# Nanobody variants against a Klosneuvirinae cytochrome b5 heme-binding domain-containing protein

Target sequence: MKMRSFTLDEVKVHNGEKDCWIVIRDFVYDVTEFLELHPGGKEVLLKCGGTDCTGEFEEIMHSDAAEKLMEKYLVGRYSRLVVKEVEED

Starting nanobody, numbered sequentially along the chain like the target: QVQLVESGGGSVQPGGSLRLSCVVSGYTVSDALVGWFRQVPGKGLEWVSGIYGPVGDTYYADSVKGRFTISQDNAKNTVYLQMNSLKPEDTAMYYCAALPTTGGSTLSRTYWGKGTQVTVSS

Here is the predicted structure of the unmutated complex.
Amino acid sequence: MKMRSFTLDEVKVHNGEKDCWIVIRDFVYDVTEFLELHPGGKEVLLKCGGTDCTGEFEEIMHSDAAEKLMEKYLVGRYSRLVVKEVEED
Amino acid sequence: QVQLVESGGGSVQPGGSLRLSCVVSGYTVSDALVGWFRQVPGKGLEWVSGIYGPVGDTYYADSVKGRFTISQDNAKNTVYLQMNSLKPEDTAMYYCAALPTTGGSTLSRTYWGKGTQVTVSS
């Protein structure tokens, strides 16, 4: 089954305590429920809300643990296309 | 099996101090993100403080900055929360939580202690 793809414009609006998405590598995660349970505090995640936080996340969580923890928050793929195709515009 | 055991709670007067301990077994605290949470009955969990074991970075909720200090002792595999200038508002059940940052799929979750009660009353 093909996963949904999200653009930056779709991700960036999810940047608050009640609706927080982050991008790690090629994937989008809804971490809203994890905010209140994050042992480092919700502000660490909120600073990443609506953005690509790959570097910050990989500095904190290494390897298989990070990937498996995040699986339950996965909502889709992140599209890095910055412009629409000419036919569609 | 990862287990967390809190201790050091008790009753103190406002302005007093307590030190909470979170003894971790089954995982090394220097490889974990460890946090303290608290809960007043009838209210949700509130994050208090965290420590990132690999480098020792510390984080605090605004409500406790300047009063609480989180630290770790790798030789005892223990995280501490030193609580100074305690206020009645700090009364809560305090829990430690550990999120392993390395390891396999069985470690891909947050582990919780059973809690220790802190009561601040005049």

All structures and binding effects here are computed predictions, untested by experiment.

## G35A/Y59R/L99Y

The starting nanobody is the first template, the best design so far. Its G35 (CDR1) grazes target P39, Y59 (CDR2) rests on target V44, and L99 (CDR3) lies against target P39, M61 and L69.

The G35A/Y59R/L99Y variant is predicted to bind far less tightly than the template, which stays. No reliable complex emerges. Added bulk around target P39 may be responsible, but the replacements cannot be judged separately.

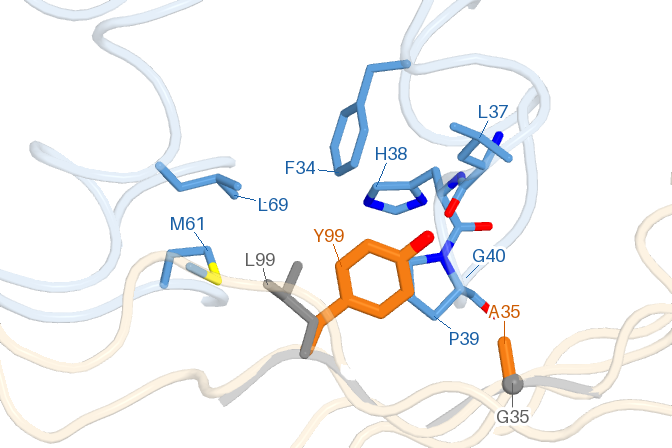
L99Y and G35A laid onto the template's pose, with old side chains gray, new ones orange, and target residues including P39, M61 and L69 blue. Each close-up shows one of several predicted models, with close polar atoms joined by dashes; the discussion ignores those that don't recur across predictions.

## D31N/G53V/T110V

Binder D31 (CDR1) and G53 (CDR2) make no lasting target contact, while T110 (CDR3) brushes target F34 and P39.

Swapped into the template, D31N/G53V/T110V boosts predicted binding, and all three replacements carry forward. N31 and V53 still lack steady contacts, but V110 settles against target F34 and P39. Binder S108 also gains contact with target L69 and a hydrogen bond to the backbone of target A65. Trading threonine's hydroxyl for a methyl plausibly suits the nonpolar rings, though that replacement is not isolated.

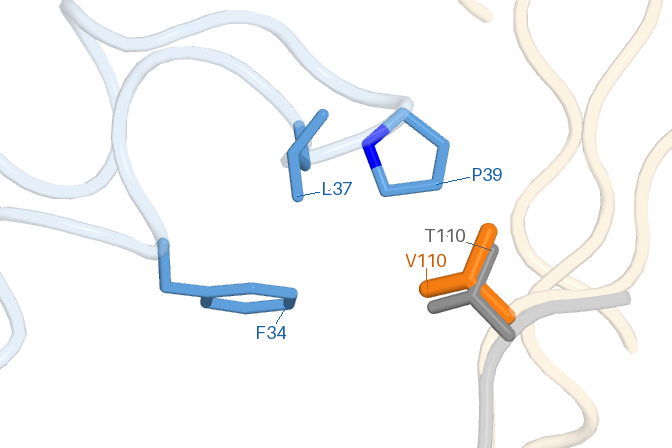
T110V beside target F34, L37 and P39.

## L33I/S108P

Binder L33 (CDR1) touches target P39 and G40. Binder S108 (CDR3) lies against target A65, K68 and L69 and hydrogen-bonds to the A65 backbone.

It seems from the models that L33I/S108P binds more strongly, and it becomes the template. I33 contacts target P39 and I60. P108 keeps serine's neighbors without the hydrogen bond, while binder S105 loses target K68 and binder W112 loses target L37. Proline may compensate by stiffening the loop and offering a nonpolar ring to the target helix, and isoleucine's reach to I60 may also help.

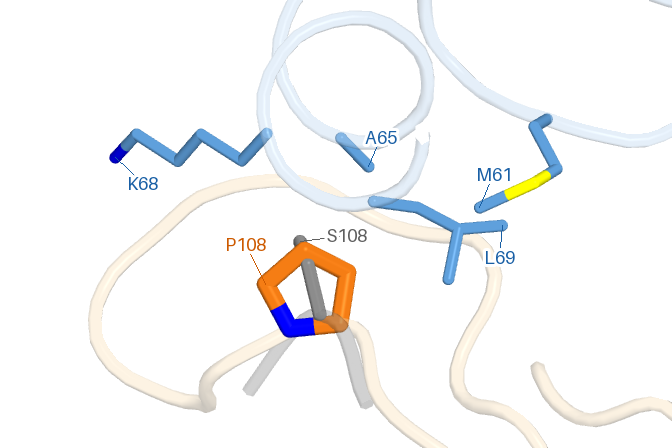
S108P with target M61, A65, K68 and L69.

## V34I/G50L/L99R

Binder V34 (CDR1) lightly touches target P39, G50 (CDR2) skims target P39 and G40, and L99 sits against target P39 and L69.

Adding V34I/G50L/L99R should make binding much weaker, so the template stands. The variant has no dependable modeled placement. Arginine would bring a charge among nonpolar side chains, and the other replacements add volume near target P39; either could be costly.

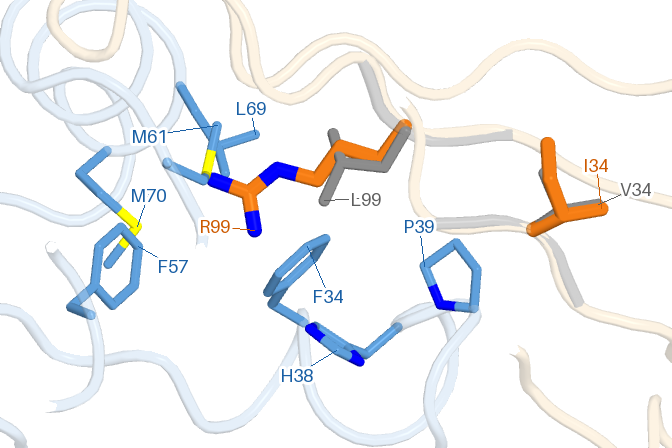
L99R and V34I laid onto the template's pose, near target F34, P39, M61 and L69.

## L107I/P108S

In CDR3, binder L107 has no steady partner, while P108 rests on target A65, K68 and L69.

The L107I/P108S variant is predicted to bind less tightly and is set aside. I107 makes no steady contact either, and the restored serine retains only target A65. The lost contacts with K68 and L69 suggest that position 108 accounts for the decline.

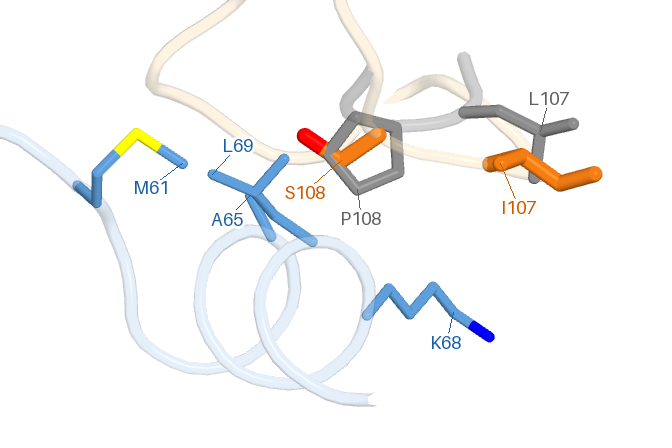
P108S and L107I with target M61, A65, K68 and L69.

## I33F/A97H

Binder I33 contacts target P39 and I60, and A97 (CDR3) just reaches target P39.

Swapped into the template, I33F/A97H severely impairs predicted binding, and neither replacement is kept. The model cannot place this binder with confidence. Both replacements introduce rings near target P39, where there may be room only for smaller side chains.

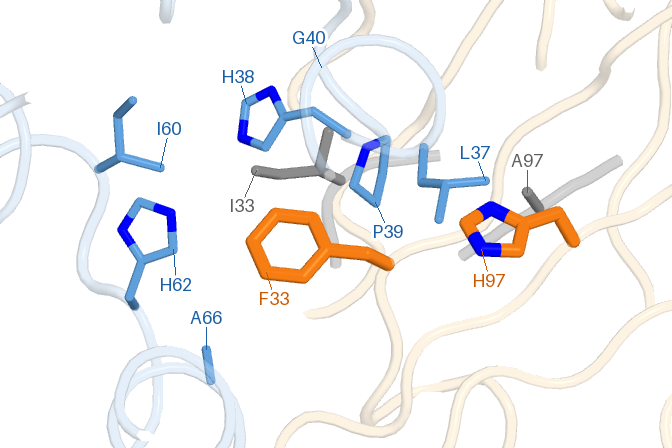
I33F and A97H near target H38, P39, G40 and I60.

## L99I/P108Q

Binder L99 touches target P39 and L69, and P108 touches target A65, K68 and L69.

It seems from the models that L99I/P108Q binds less strongly, so the template is unchanged. Both new residues keep these partners, and binder S105 regains target K68. However, binder T101 loses its backbone hydrogen bond with target H62, and binder T102 loses contact with that histidine. Different branching at 99 or greater flexibility at 108 may shift the stretch of CDR3 between them.

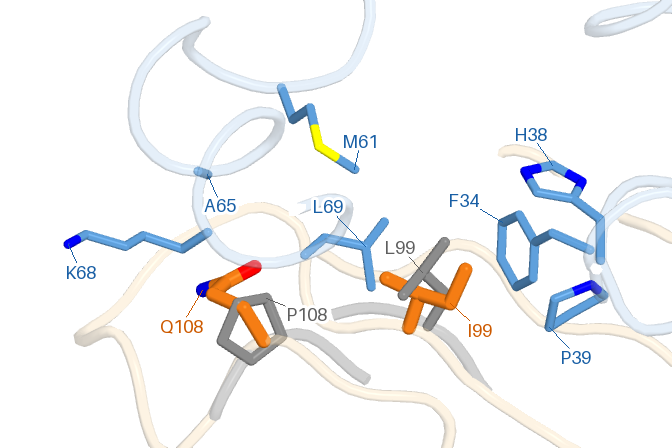
L99I and P108Q with target P39, M61, A65, K68 and L69.

## T101I/G103M/P108R

Binder T101 (CDR3) lies against target I60 and M61, and its backbone hydrogen-bonds to that of target H62. Binder G103 skims target H62, D64 and A65, while P108 meets target A65, K68 and L69.

Adding T101I/G103M/P108R is expected to weaken binding greatly, and the variant is dropped. No trustworthy complex is obtained. Methionine could crowd a close approach that glycine permits, and arginine could be repelled by target K68.

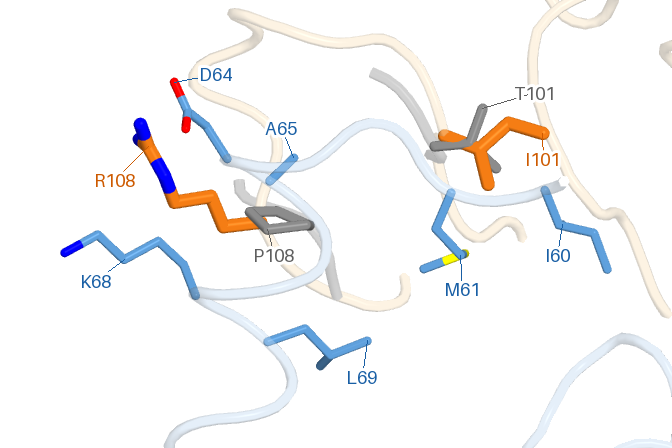
T101I and P108R near target I60, M61, A65, K68 and L69.

## Y52F/T102G

Binder Y52 (CDR2) rests on target I60, and T102 (CDR3) on target H62.

The Y52F/T102G variant is predicted to bind about as tightly as the template, which is retained. F52 touches target H38, G40, V44 and I60, and binder V55 also reaches I60, while G102 only grazes target H62 and A65. The tyrosine hydroxyl appears dispensable here, although gains around the ring could mask a loss at 102.

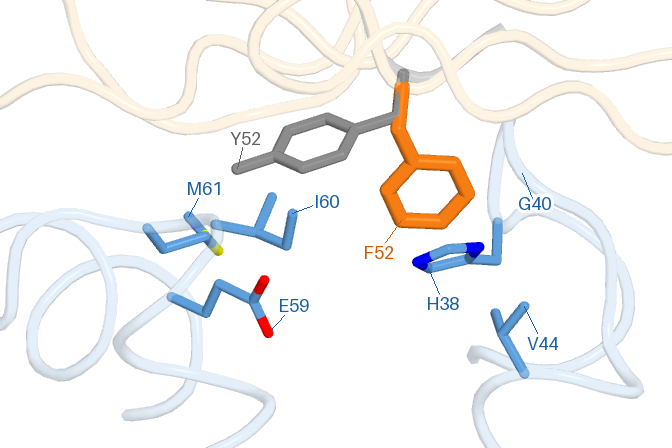
Y52F among target H38, G40, V44 and I60.

## V53T/L107I

Neither V53 in the binder's CDR2 nor L107 in its CDR3 contacts the target steadily.

Swapped into the template, V53T/L107I boosts predicted binding, and both replacements carry forward. Neither new residue gains a steady partner, so contacts do not explain the result. Since L107I also appeared in the disfavored L107I/P108S variant, suspicion for that loss falls more firmly on P108S.

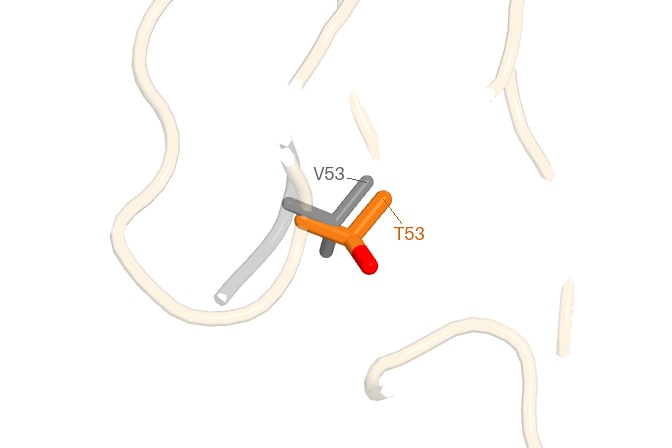
V53T, with no target residue close enough to be drawn.

## G35S/Y52Q/L99Y

Binder G35 grazes target P39, and L99 contacts target P39 and L69. In the current template, Y52 both touches target I60 and hydrogen-bonds to its backbone.

It seems from the models that G35S/Y52Q/L99Y binds far less strongly, and the template stays. Its placement is uncertain. The variant removes the ring at 52 and, like G35A/Y59R/L99Y, enlarges both 35 and 99, so crowding around target P39 is again a possible cause.

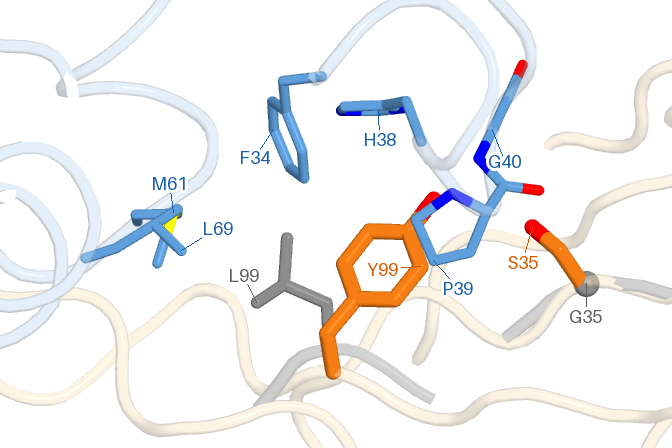
L99Y and G35S laid onto the template's pose, near target P39, G40, M61 and L69.

## T102V/P108Y

Binder T102 now only brushes target H62 and A65, while P108 lies against target A65, K68 and L69.

Adding T102V/P108Y should make binding weaker, so neither replacement is adopted. V102 makes firmer contact with target H62, and Y108 keeps proline's partners. These contacts do not account for the decline, which may instead reflect the loss of proline's constraint on the backbone.

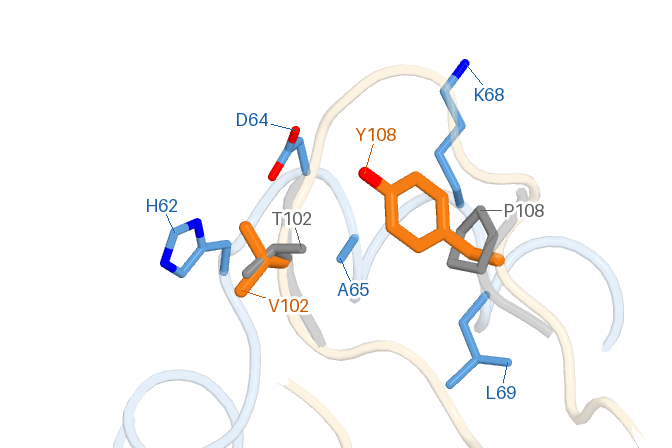
P108Y and T102V with target H62, A65, K68 and L69.

## A97S/L99N

Binder A97 lightly touches target P39, and L99 bridges target P39 and L69.

The A97S/L99N variant is predicted to bind much less tightly and is discarded. It yields no credible bound arrangement. Asparagine is close to leucine in size, so polarity is a likelier problem than bulk: both new side chains would shed water to face a surface offering few hydrogen bonds in return.

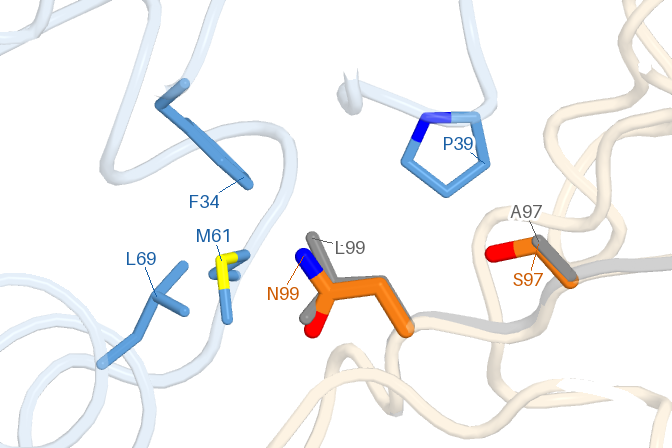
L99N and A97S laid onto the template's pose, near target F34, P39, M61 and L69.

## T53G/L99Q/T101S

Binder T53 has no steady partner, and L99 contacts target P39 and L69. Binder T101 touches target I60 and M61 and shares a backbone hydrogen bond with target H62.

Swapped into the template, T53G/L99Q/T101S sharply impairs predicted binding and is not kept. The complex cannot be modeled reliably. Glutamine makes 99 polar and serine removes a methyl at 101, which together probably erode CDR3's nonpolar contact.

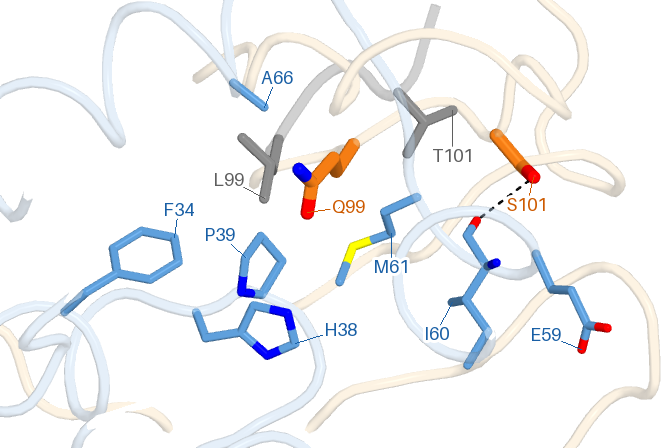
L99Q and T101S near target P39, I60 and M61.

## G50R/L99F/T101P

Binder G50 skims target P39, and L99 meets target P39 and L69. Binder T101 sits against target I60 and M61, backbone-bonded to H62.

It seems from the models that G50R/L99F/T101P binds far less strongly, so the template remains. No convincing placement is found. Arginine and phenylalanine may overfill the space around target P39, while proline lacks a backbone NH and could disturb the pairing with H62.

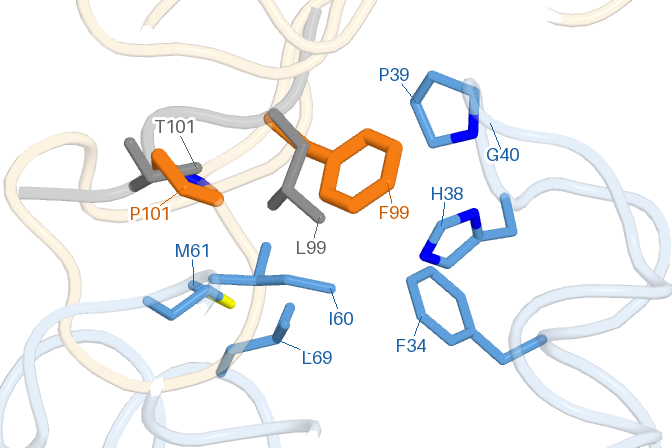
L99F and T101P laid onto the template's pose, near target P39, I60, M61 and L69.

## L99A/G104P/V110A

In CDR3, binder L99 contacts target P39 and L69, G104 grazes target D64, and V110 rests on target F34 and P39.

Adding L99A/G104P/V110A is expected to make binding much weaker, and the template is kept. The bound arrangement is unresolved. The alanines probably leave gaps beside target P39, and proline may forbid a loop shape that glycine allows.

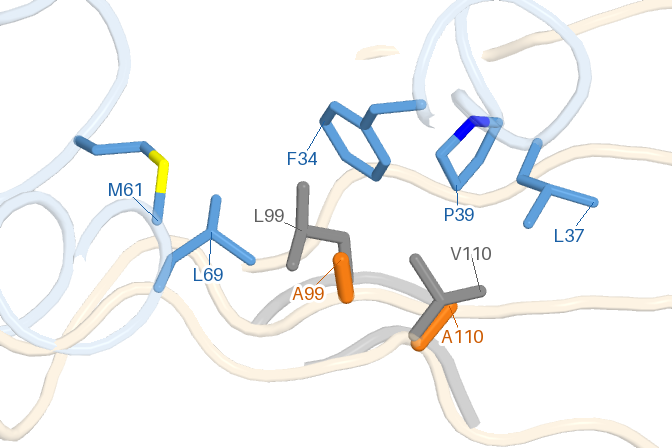
L99A and V110A laid onto the template's pose, near target F34, P39 and L69.

## P108M/V110W

Binder P108 lies along target A65, K68 and L69, and V110 against target F34 and P39.

The P108M/V110W variant is predicted to bind far less tightly and is not carried forward. It has no well-defined position on the target. Both new side chains are hydrophobic, so shape is the likelier issue: tryptophan is much larger than valine, and methionine lacks proline's rigidity.

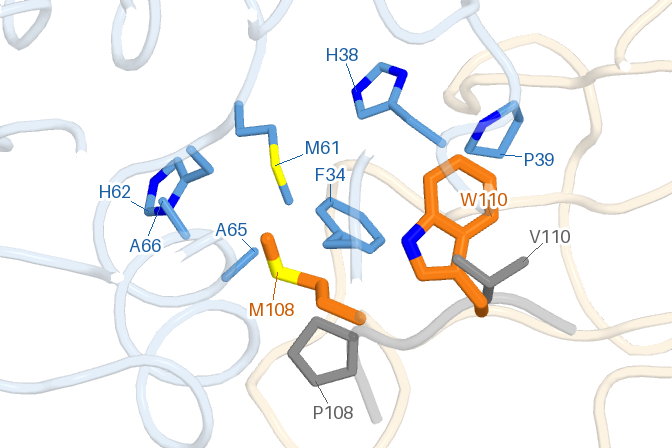
V110W and P108M laid onto the template's pose, near target F34, P39, M61 and A65.

## Y52D/T101A

Binder Y52 touches target I60 and hydrogen-bonds to its backbone. Binder T101 contacts target I60 and M61 and forms the backbone hydrogen bond with target H62.

Swapped into the template, Y52D/T101A greatly impairs predicted binding, so the template stands. D52 hardly reaches target I60 and loses the hydrogen bond. A101 preserves the backbone bond to H62 but gives up I60 and M61. That bond apparently cannot make up for the lost side-chain contact around I60.

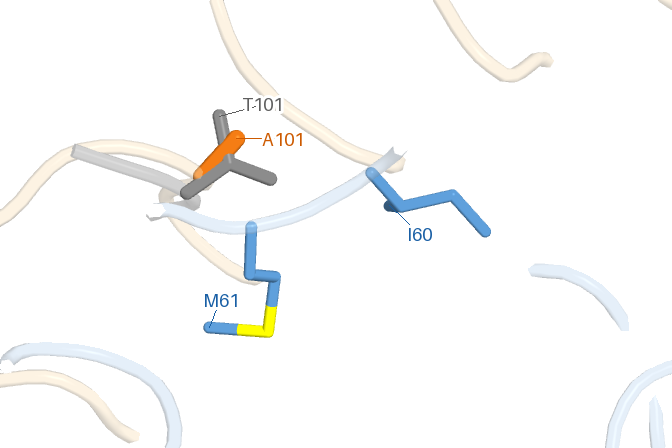
T101A beside target I60 and M61.

## The resulting design

The best design overall is the template established by V53T/L107I. It carries D31N/L33I/G53T/L107I/S108P/T110V relative to the start, has a confidently modeled interface, and is predicted to bind far more tightly than the starting nanobody.

Final sequence: QVQLVESGGGSVQPGGSLRLSCVVSGYTVSNAIVGWFRQVPGKGLEWVSGIYTPVGDTYYADSVKGRFTISQDNAKNTVYLQMNSLKPEDTAMYYCAALPTTGGSTIPRVYWGKGTQVTVSS

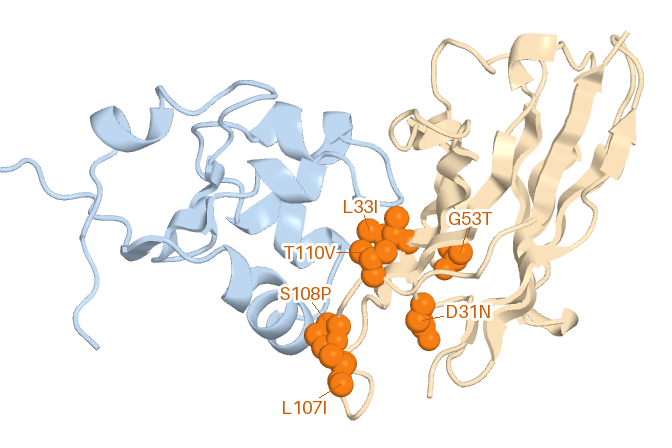
The final complex, with the target pale blue, the binder pale orange, and side chains that differ from the start as orange spheres.

## What this target wants from a binder

The predictions favor a close, largely nonpolar fit around target P39. Binder I33, L99 and V110 supply medium aliphatic side chains there, also reaching target I60, L69 and F34 respectively. The framework contributes aromatic rings: binder F37 meets target L37 and P39, W112 meets L37, and W47 covers target P39 to G41 while hydrogen-bonding to the P39 backbone. These framework positions are never varied.

Along target I60 to H62, the models favor an aromatic ring at binder position 52, with or without a hydroxyl, and threonine at 101, which combines side-chain contact with a backbone hydrogen bond. Against target A65, K68 and L69, they favor proline at binder 108.

The predictions argue against enlarging binder G35, G50 or A97, placing bulky rings at 33 or 110, putting a charge at 52, or replacing L99 or P108. Every variant that gives up leucine at 99 fares worse, whether the newcomer is smaller, larger, polar or differently branched. Because replacements always come in groups, these preferences are inferences from recurring patterns and modeled contacts.